# A minibinder against an aromatic site on a tyrosinase-family protein

A phenylalanine on a target helix marks this site, and side chains from each helix of the starting binder gather around it. The target is a tyrosinase copper-binding domain-containing protein from Bacillales, and the binder is a 65-residue minibinder with three helices.

Target sequence: MNMNLRPGDGIEFLRFHRNFLRKSLRWYNAQGLNPKSVEPWSSIPVEIKTHPGWTSRLQEAENRITRNLASFESSDELGIFLLTSSLHDAVHAIGAEVYSDMDFGQIRWAPRSTLFFNWHGMIDRRWRAFQRIKKSIRRSR

Starting binder sequence: MSIEDEVRELVKIILEFLQKSIDEDPKDAFSKFFEIIDEMIDKTEDEEEKEFLESVSEKLYIYLS

Co-folded model of the target and the binder:
Amino acid sequence: MNMNLRPGDGIEFLRFHRNFLRKSLRWYNAQGLNPKSVEPWSSIPVEIKTHPGWTSRLQEAENRITRNLASFESSDELGIFLLTSSLHDAVHAIGAEVYSDMDFGQIRWAPRSTLFFNWHGMIDRRWRAFQRIKKSIRRSR
Amino acid sequence: MSIEDEVRELVKIILEFLQKSIDEDPKDAFSKFFEIIDEMIDKTEDEEEKEFLESVSEKLYIYLS
């Protein structure tokens, strides 16, 4: 698959999803639905990580966004990494299979799935954590 | 302006429009835009324009997924 990614594409990906989640969760809450269903994951579920499609390279990618956020130089690099490492796409594909959720595996219908909010909520939490780390590094100089 | 630059500019406009229209049920927000783009691709006979619209659709998949 040839993805023509350029500087700025990563932060655009992250920014769009943060804004989309904020507005969608406002709508979700206005419907009185169970907020636990759309809580961000704290880590990728074990059911996904024990699937045969989960590789050591995908595990390394998760480790980088959970345990080594400081290795990213910018928000843009983080966003590009989620796309180029295949971590983002693999969670959609494997999660759709593991949870029998066809919507989650299809870009057009993914927002119908609570897994969309679980996964992109986790991504946004990793981005917020990255932003805090960079702010802290500037202060500790 | 290159064709890639034009694709990126249109995609940014589309993303901004999507953000403005999400205040209602978000479940079909993505599918409605892809339906429109798919219809435009199907109706376009000019190969250059079809290629352009396919690039727009591909870039949207990257940003929306």
């Amino acid at each position: 698959m040839n993805m023509n990614l350029r500087p700025g594409d990563g932060i655009e990906f992250l920014r769009f999803h943060r804004n989309f989640l904020r507005k969608s969760l406002r709508w979700y809450n206005a419907q009185g639905l169970n907020p636990k269903s759309v809580e961000p994951w704290s880590s990728i579920p074990v059911e996904i990580k024990t699937h045969p499609g989960w590789t050591s390279r995908l595990q390394e990618a998760e480790n980088r966004i959970t345990r080594n956020l400081a290795s990213f130089e910018s928000s843009d690099e983080l966003g590009i990494f989620l796309l180029t490492s295949s971590l983002h796409d693999a969670v959609h594909a494997i999660g759709a299979e593991v949870y029998s959720d066809m919507d989650f595996g299809q870009i057009r219908w993914a927002p119908r799935s609570t897994l969309f909010f679980n996964w992109h909520g986790m991504i946004d939490r990793r981005w917020r954590a990255f932003q805090r780390i960079k702010k802290s590094i500037r202060r500790s100089r | 302006m290159s064709i890639e630059d034009e694709v990126r500019e249109l995609v940014k406009i589309i993303l901004e429009f999507l953000q403005k229209s999400i205040d209602e049920d978000p479940k079909d927000a993505f599918s409605k835009f892809f339906e429109i783009i798919d219809e435009m691709i199907d109706k376009t006979e000019d190969e250059e324009e079809k290629e352009f619209l396919e690039s727009v659709s591909e870039k949207l998949y990257i940003y929306l997924s």

Every structure here, like the direction of every change in binding, is a computed prediction that no measurement has confirmed. Each mutant is made from the incumbent, the best design so far, and compared with it. All substitutions are in the binder.

## The target's N-terminal region and the binder's flanks

Q: Binder R8, in helix 1, forms a salt bridge with target D9, hydrogen-bonds to the backbone of target N4 and lies against the positive target R6. What does R8Y do?

A: Predicted affinity increases, and this mutant becomes the incumbent. The tyrosine only grazes target R6 and D9, while binder P26 gains contact with target F20. Relief from the repulsion between neighbouring arginines may outweigh the lost polar bonds.

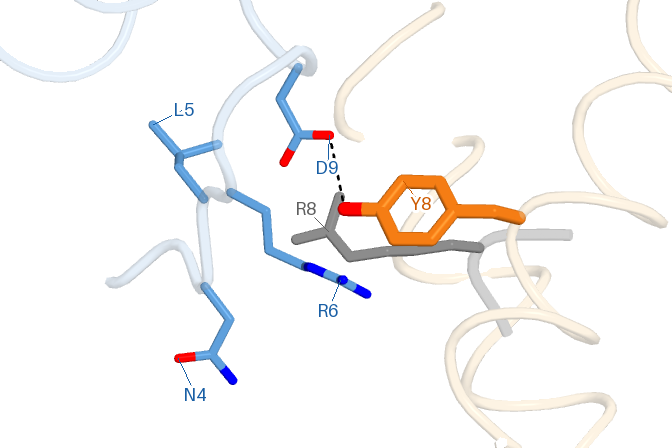
R8Y is shown near target N4, R6 and D9, with the old side chain gray, the new one orange and target residues blue. These views use one predicted model apiece and draw its polar contacts as dashes; the discussion ignores those that don't recur across predictions.

Q: In helix 3, binder Y61 rests on target I107 and hydrogen-bonds to target R108. Binder L64 touches target F16, and its backbone bonds to target H17. How do Y61D and L64F fare together?

A: The pair is predicted to be very harmful, and the mutant cannot be placed reliably on the target. A carboxylate beside a nonpolar side chain could be costly, as could a rigid ring in a leucine's space, but the effects cannot be separated.

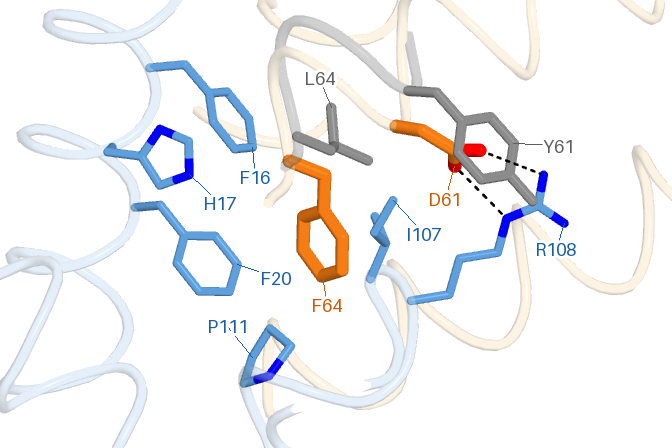
Y61D and L64F are shown with target F16, H17, I107 and R108.

Q: Binder I62, also in helix 3, sits against target L5. What follows from I62W?

A: Predicted affinity decreases, so isoleucine stays. The tryptophan reaches target M1 and N2 instead and bonds to the latter's backbone. New contacts appear with target F13 and H92, but hydrogen bonds from binder Q19 to target F16 and from binder L64 to target H17 disappear. The large ring may shift how the binder sits.

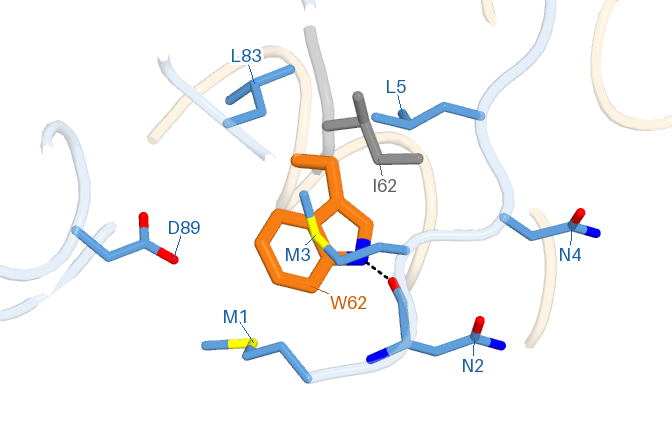
I62W appears beside target M1, N2, M3 and L5.

Q: Binder K27, in the loop after helix 1, touches target R112, and binder D38, in helix 2, forms a salt bridge with target R108. What happens with K27Y plus D38E?

A: Predicted affinity decreases sharply, and no dependable bound arrangement emerges. The tyrosine may fit the loop poorly, or the longer acid may misalign the salt bridge. Neither substitution is kept.

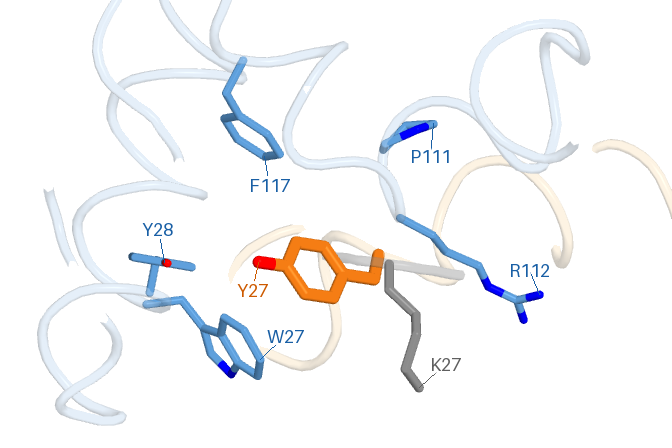
K27Y is drawn with target W27, P111 and R112.

Q: Binder I22, in helix 1, lies against target F20 and K23. Binder Y63, in helix 3, touches target D9 and E12 and hydrogen-bonds to the former. What is the effect of I22S with Y63F?

A: This combination is predicted to be strongly harmful and is dropped. Its position on the target is uncertain. A polar serine facing an aromatic ring is a plausible cause, although neither substitution is tested alone.

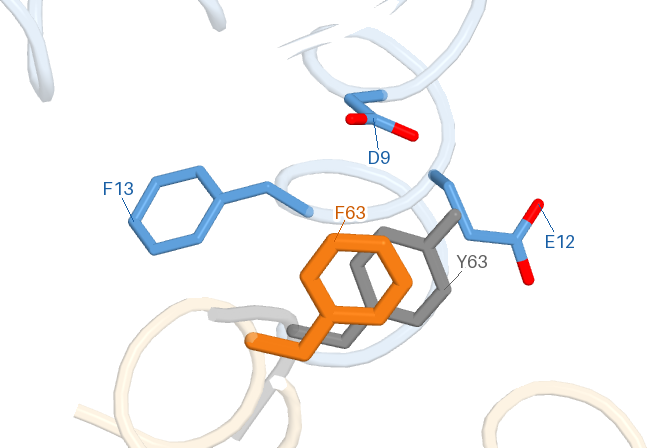
Y63F is shown with target D9, E12 and F13.

## The binder's first loop and C-terminus

Q: Binder K27 still contacts target R112. How does K27R compare?

A: It is predicted to be helpful and joins the incumbent. The arginine keeps the contact with target R112 and extends to target W27 and P111. Its broad, flat guanidinium group suits aromatic surfaces, which may compensate for the positive charge nearby.

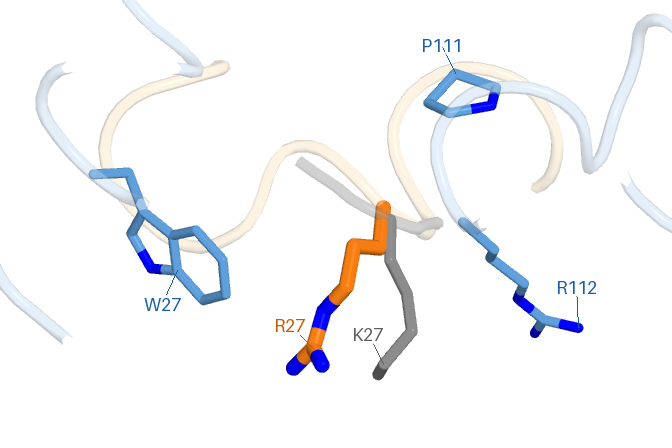
K27R appears among target W27, P111 and R112.

Q: The binder's last residue, S65, touches target I107, and its backbone hydrogen-bonds to target H17, H88 and H120. What does S65H do?

A: Predicted affinity decreases, and serine remains. The histidine retains those interactions, lies against target H88 and H92, and bonds to target D89. Elsewhere, binder L64 gains target I107, and binder K59 loses its packing against target D9. These mostly added contacts do not explain the result, though burying a larger polar group may carry a cost.

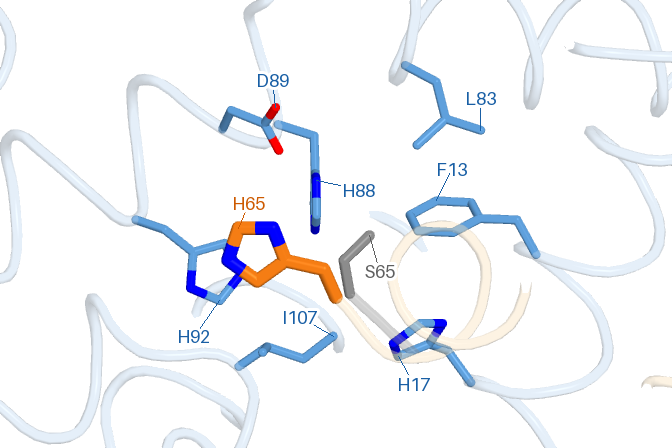
S65H is drawn with target H17, H88, D89, H92 and I107.

Q: Binder D25, in the first loop, leans on target W27. What comes of D25S?

A: A large decrease in predicted affinity leaves the incumbent unchanged. There is no trustworthy model of the mutant's contacts. Aspartate often caps helices and stabilizes turns, so it may hold this loop in shape in a way that serine cannot.

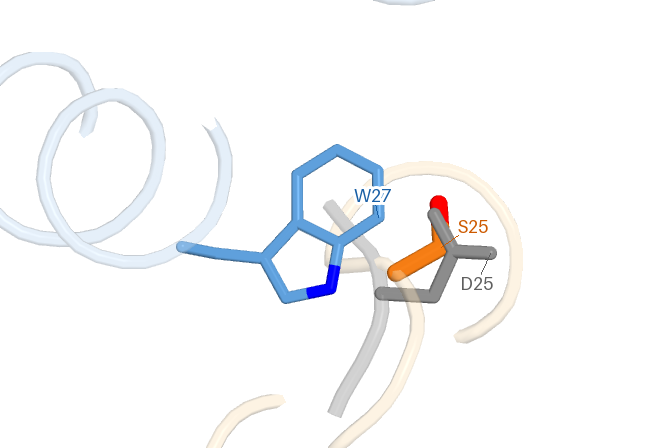
D25S is shown beside target W27.

## The aromatic face and its neighbours

Q: In helix 1, binder Q19 touches target F16 and N19 and has hydrogen bonds to target F16 and K23. The backbone of binder E24 bonds to target W27. How does the mutant with Q19L and E24I fare?

A: It is predicted to be harmless but no real gain, and is not carried forward. Binder L19 touches target F16, N19 and F20 without the hydrogen bonds, binder I24 keeps the backbone bond, and binder L18 gains target F20. Added nonpolar contact may roughly balance the lost bonds.

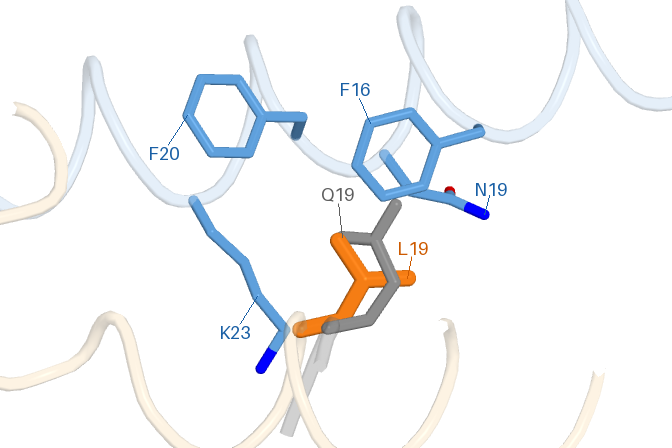
Q19L appears with target F16, N19, F20 and K23.

Q: Binder I22 rests against target F20 and K23. What happens with I22A?

A: Predicted affinity increases, giving a new incumbent. Alanine still touches both residues, while binder D23 now meets target K23 and binder A29 meets target F20. Binder Q19 loses its bonds to target F16 and K23, and binder K59 loses packing against target D9. A small, nonpolar, helix-favoring residue probably lets the surfaces settle closer together.

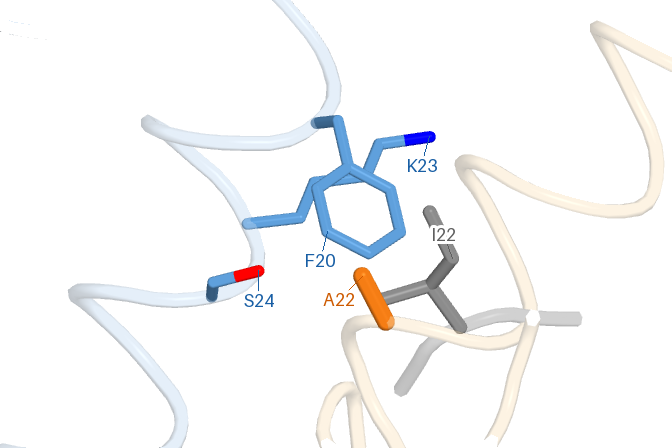
I22A is drawn with target F20, K23 and S24.

Q: Binder D25 continues to touch target W27. What is the effect of the nonpolar substitution D25I?

A: It is predicted to be severely harmful, with no reliable placement of the binder, so aspartate stays. Since a small polar residue and a branched nonpolar one both fare badly, the aspartate's charge or its influence on loop shape probably matters.

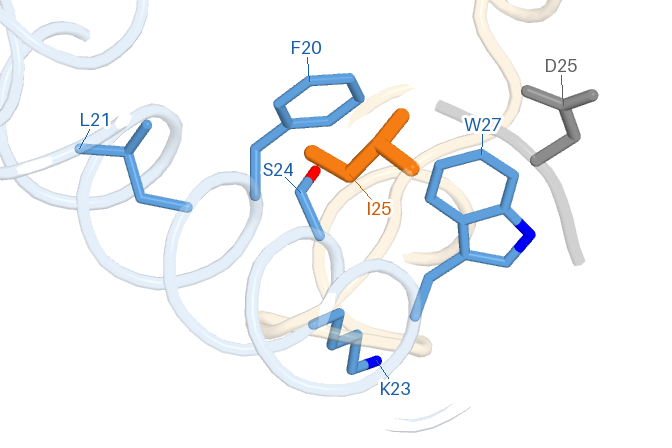
D25I is laid onto the incumbent's pose near target K23, S24 and W27.

Q: In the current incumbent, binder R27 lies against target W27 and R112. What does R27L do?

A: Predicted affinity decreases, and arginine is retained. Leucine touches the same residues, but binder D25 parts from target W27 and binder P26 from target F20. This suggests that arginine helps seat the whole loop.

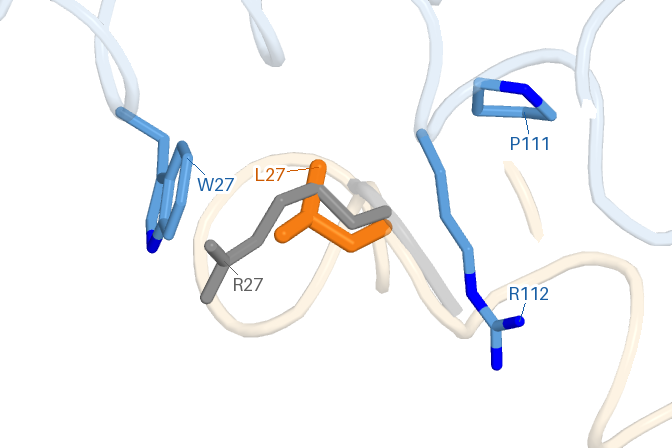
R27L is shown with target W27, P111 and R112.

Q: Binder P26, in the same loop, nestles against target F20, S24 and W27. How does P26E fare?

A: The substitution is predicted to be very harmful and is discarded. The bound geometry is unresolved. Glutamate probably frees a backbone that proline holds rigid, and it also brings a charge to a largely aromatic patch.

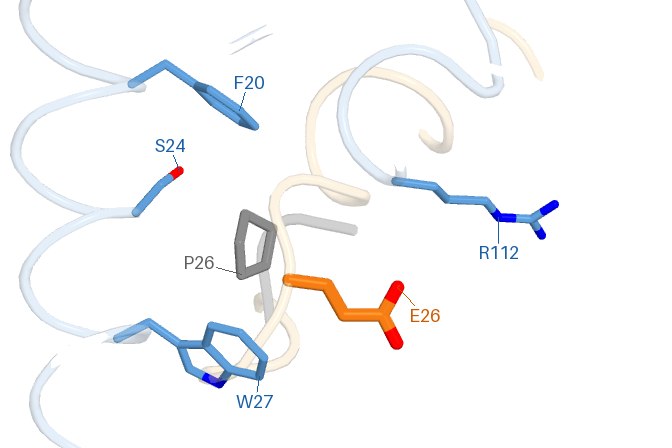
P26E is overlaid on the incumbent's pose with target F20, S24 and W27.

Q: Binder S31, in helix 2, touches target R108 and W109 and shares a backbone-to-backbone hydrogen bond with the former. What follows from S31I?

A: It is predicted to be harmful, so serine stays. Isoleucine makes the same contacts, which leaves the result unexplained. Its branched bulk may be awkward where the backbones approach so closely.

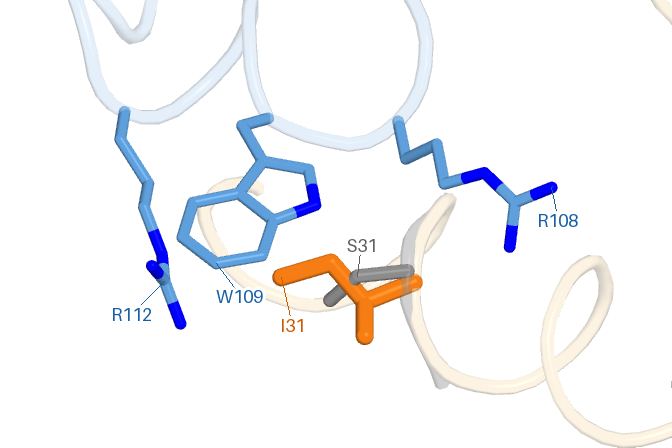
S31I appears beside target R108, W109 and R112.

Q: Binder L18, in helix 1, contacts target F16, while binder P26 contacts target F20, S24 and W27. What do L18V and P26V do together?

A: Predicted affinity decreases greatly, and the incumbent stands. No convincing complex is modelled. The earlier P26E result makes the loss of proline a likely contributor, but the shorter side chain at binder position 18 could also matter.

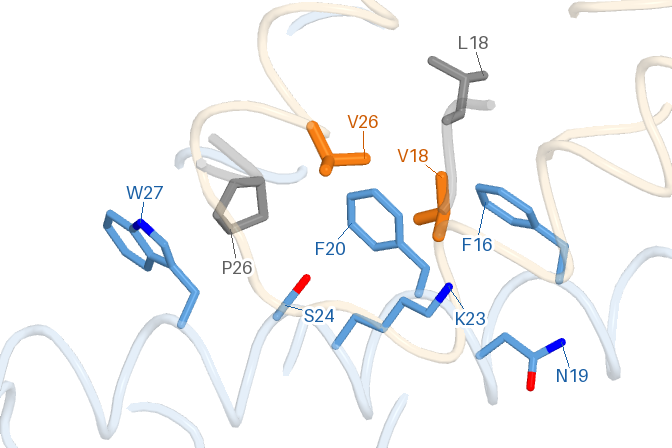
L18V and P26V are laid onto the incumbent's pose with target F16, F20, S24 and W27.

## The binder's helical surfaces

Q: Binder L18 touches target F16, and binder Y63 lies against target D9 and E12 with a hydrogen bond to the former. What is the effect of L18I with Y63L?

A: The pair is predicted to be helpful, and both enter the incumbent. Binder I18 spans target F16 and F20, while binder L63 touches only target D9. Binder F30 gains target I107, and binder I62 loses target L5. Better coverage of the phenylalanines may contribute, though neither substitution can be credited alone. The tyrosine's hydrogen bond appears dispensable in this setting.

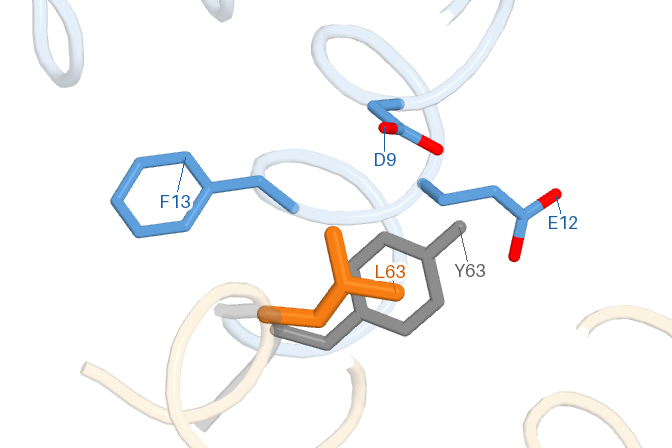
Y63L is drawn with target D9, E12 and F13.

Q: Binder S31 still touches target R108 and W109, with its backbone bonded to that of the arginine. How does S31A compare?

A: Predicted affinity is essentially unchanged, and the incumbent keeps serine. Alanine preserves the contacts and the backbone bond. Together with S31I, this suggests that small size matters more here than the hydroxyl group.

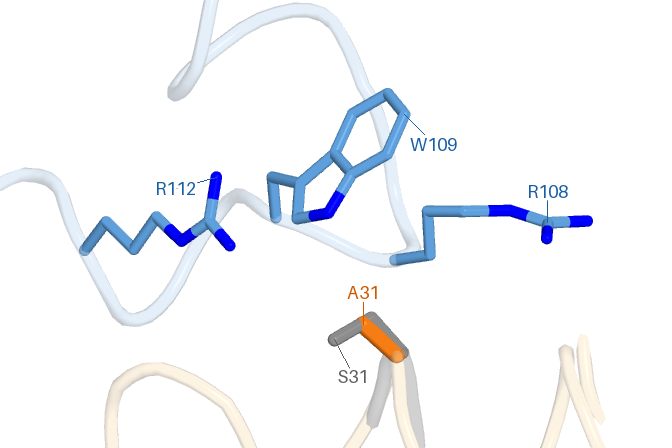
S31A is shown with target R108, W109 and R112.

Q: In helix 1, binder L15 rests on target F16. Binder Q19 now touches target F16, N19 and K23 and hydrogen-bonds to the asparagine. What happens with L15M plus Q19L?

A: Predicted affinity increases, and both are kept. Binder M15 stays on target F16, while binder L19 gives up the hydrogen bond and adds target F20. Binder A22 loses target K23. Flexible methionine and nonpolar leucine may together fit the rings better. Q19L was neutral alongside E24I in an earlier incumbent, so the gain could reflect its new partner or its changed surroundings.

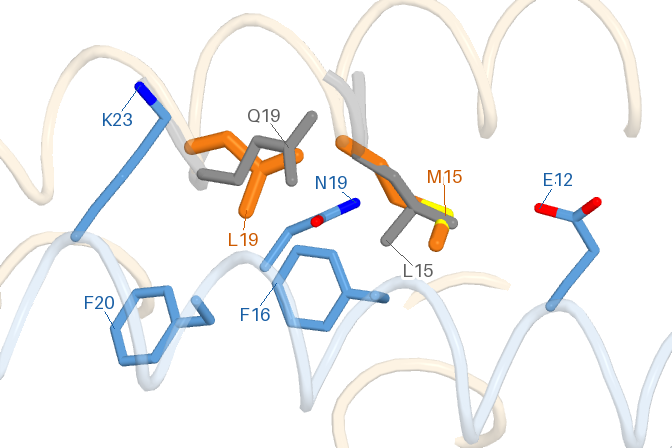
L15M and Q19L appear with target F16, N19, F20 and K23.

## The whole interface

The best design overall carries R8Y, L15M, L18I, Q19L, I22A, K27R and Y63L, and its predicted affinity is far higher than that of the starting binder.

Final binder sequence: MSIEDEVYELVKIIMEFILKSADEDPRDAFSKFFEIIDEMIDKTEDEEEKEFLESVSEKLYILLS

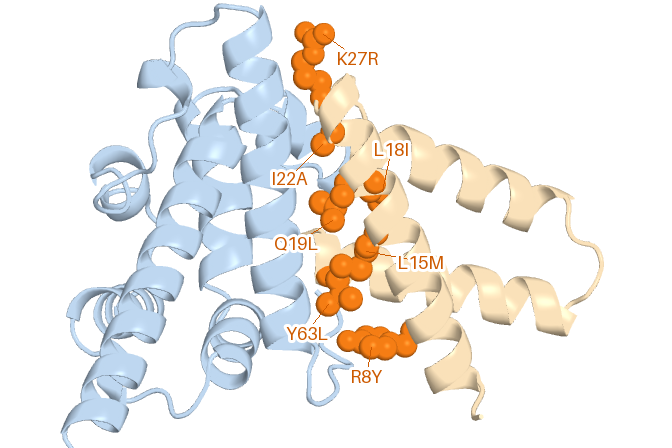
The final complex shows the target in pale blue and the binder in pale orange, with side chains that differ from the start as orange spheres.

The predictions favor a nonpolar face over target F16 and F20, formed by binder M15, I18 and L19 with a small alanine at position 22. Binder F30 bridges these rings and the target's I107 to F116 region, although it is never varied. Near target W27 and R112, the favored binder loop has aspartate at 25, proline at 26 and arginine at 27.

At the edges, the predictions favor neutral tyrosine over arginine at binder position 8, beside target R6, and serine or alanine at binder position 31. Binder D5, D28, D38 and K59 form modelled salt bridges with target R6, R112, R108 and D9, respectively, though their separate worth is untested. Binder position 63 accepts leucine, and a terminal serine presents its backbone to the target's histidines.

The predictions argue against replacing binder D25 or P26, and against the bulkier residues tried at binder positions 31, 62 and 65, even where they add contacts. They also disfavor Y61D with L64F, K27Y with D38E, and I22S with Y63F, warnings that apply to each pair as a whole.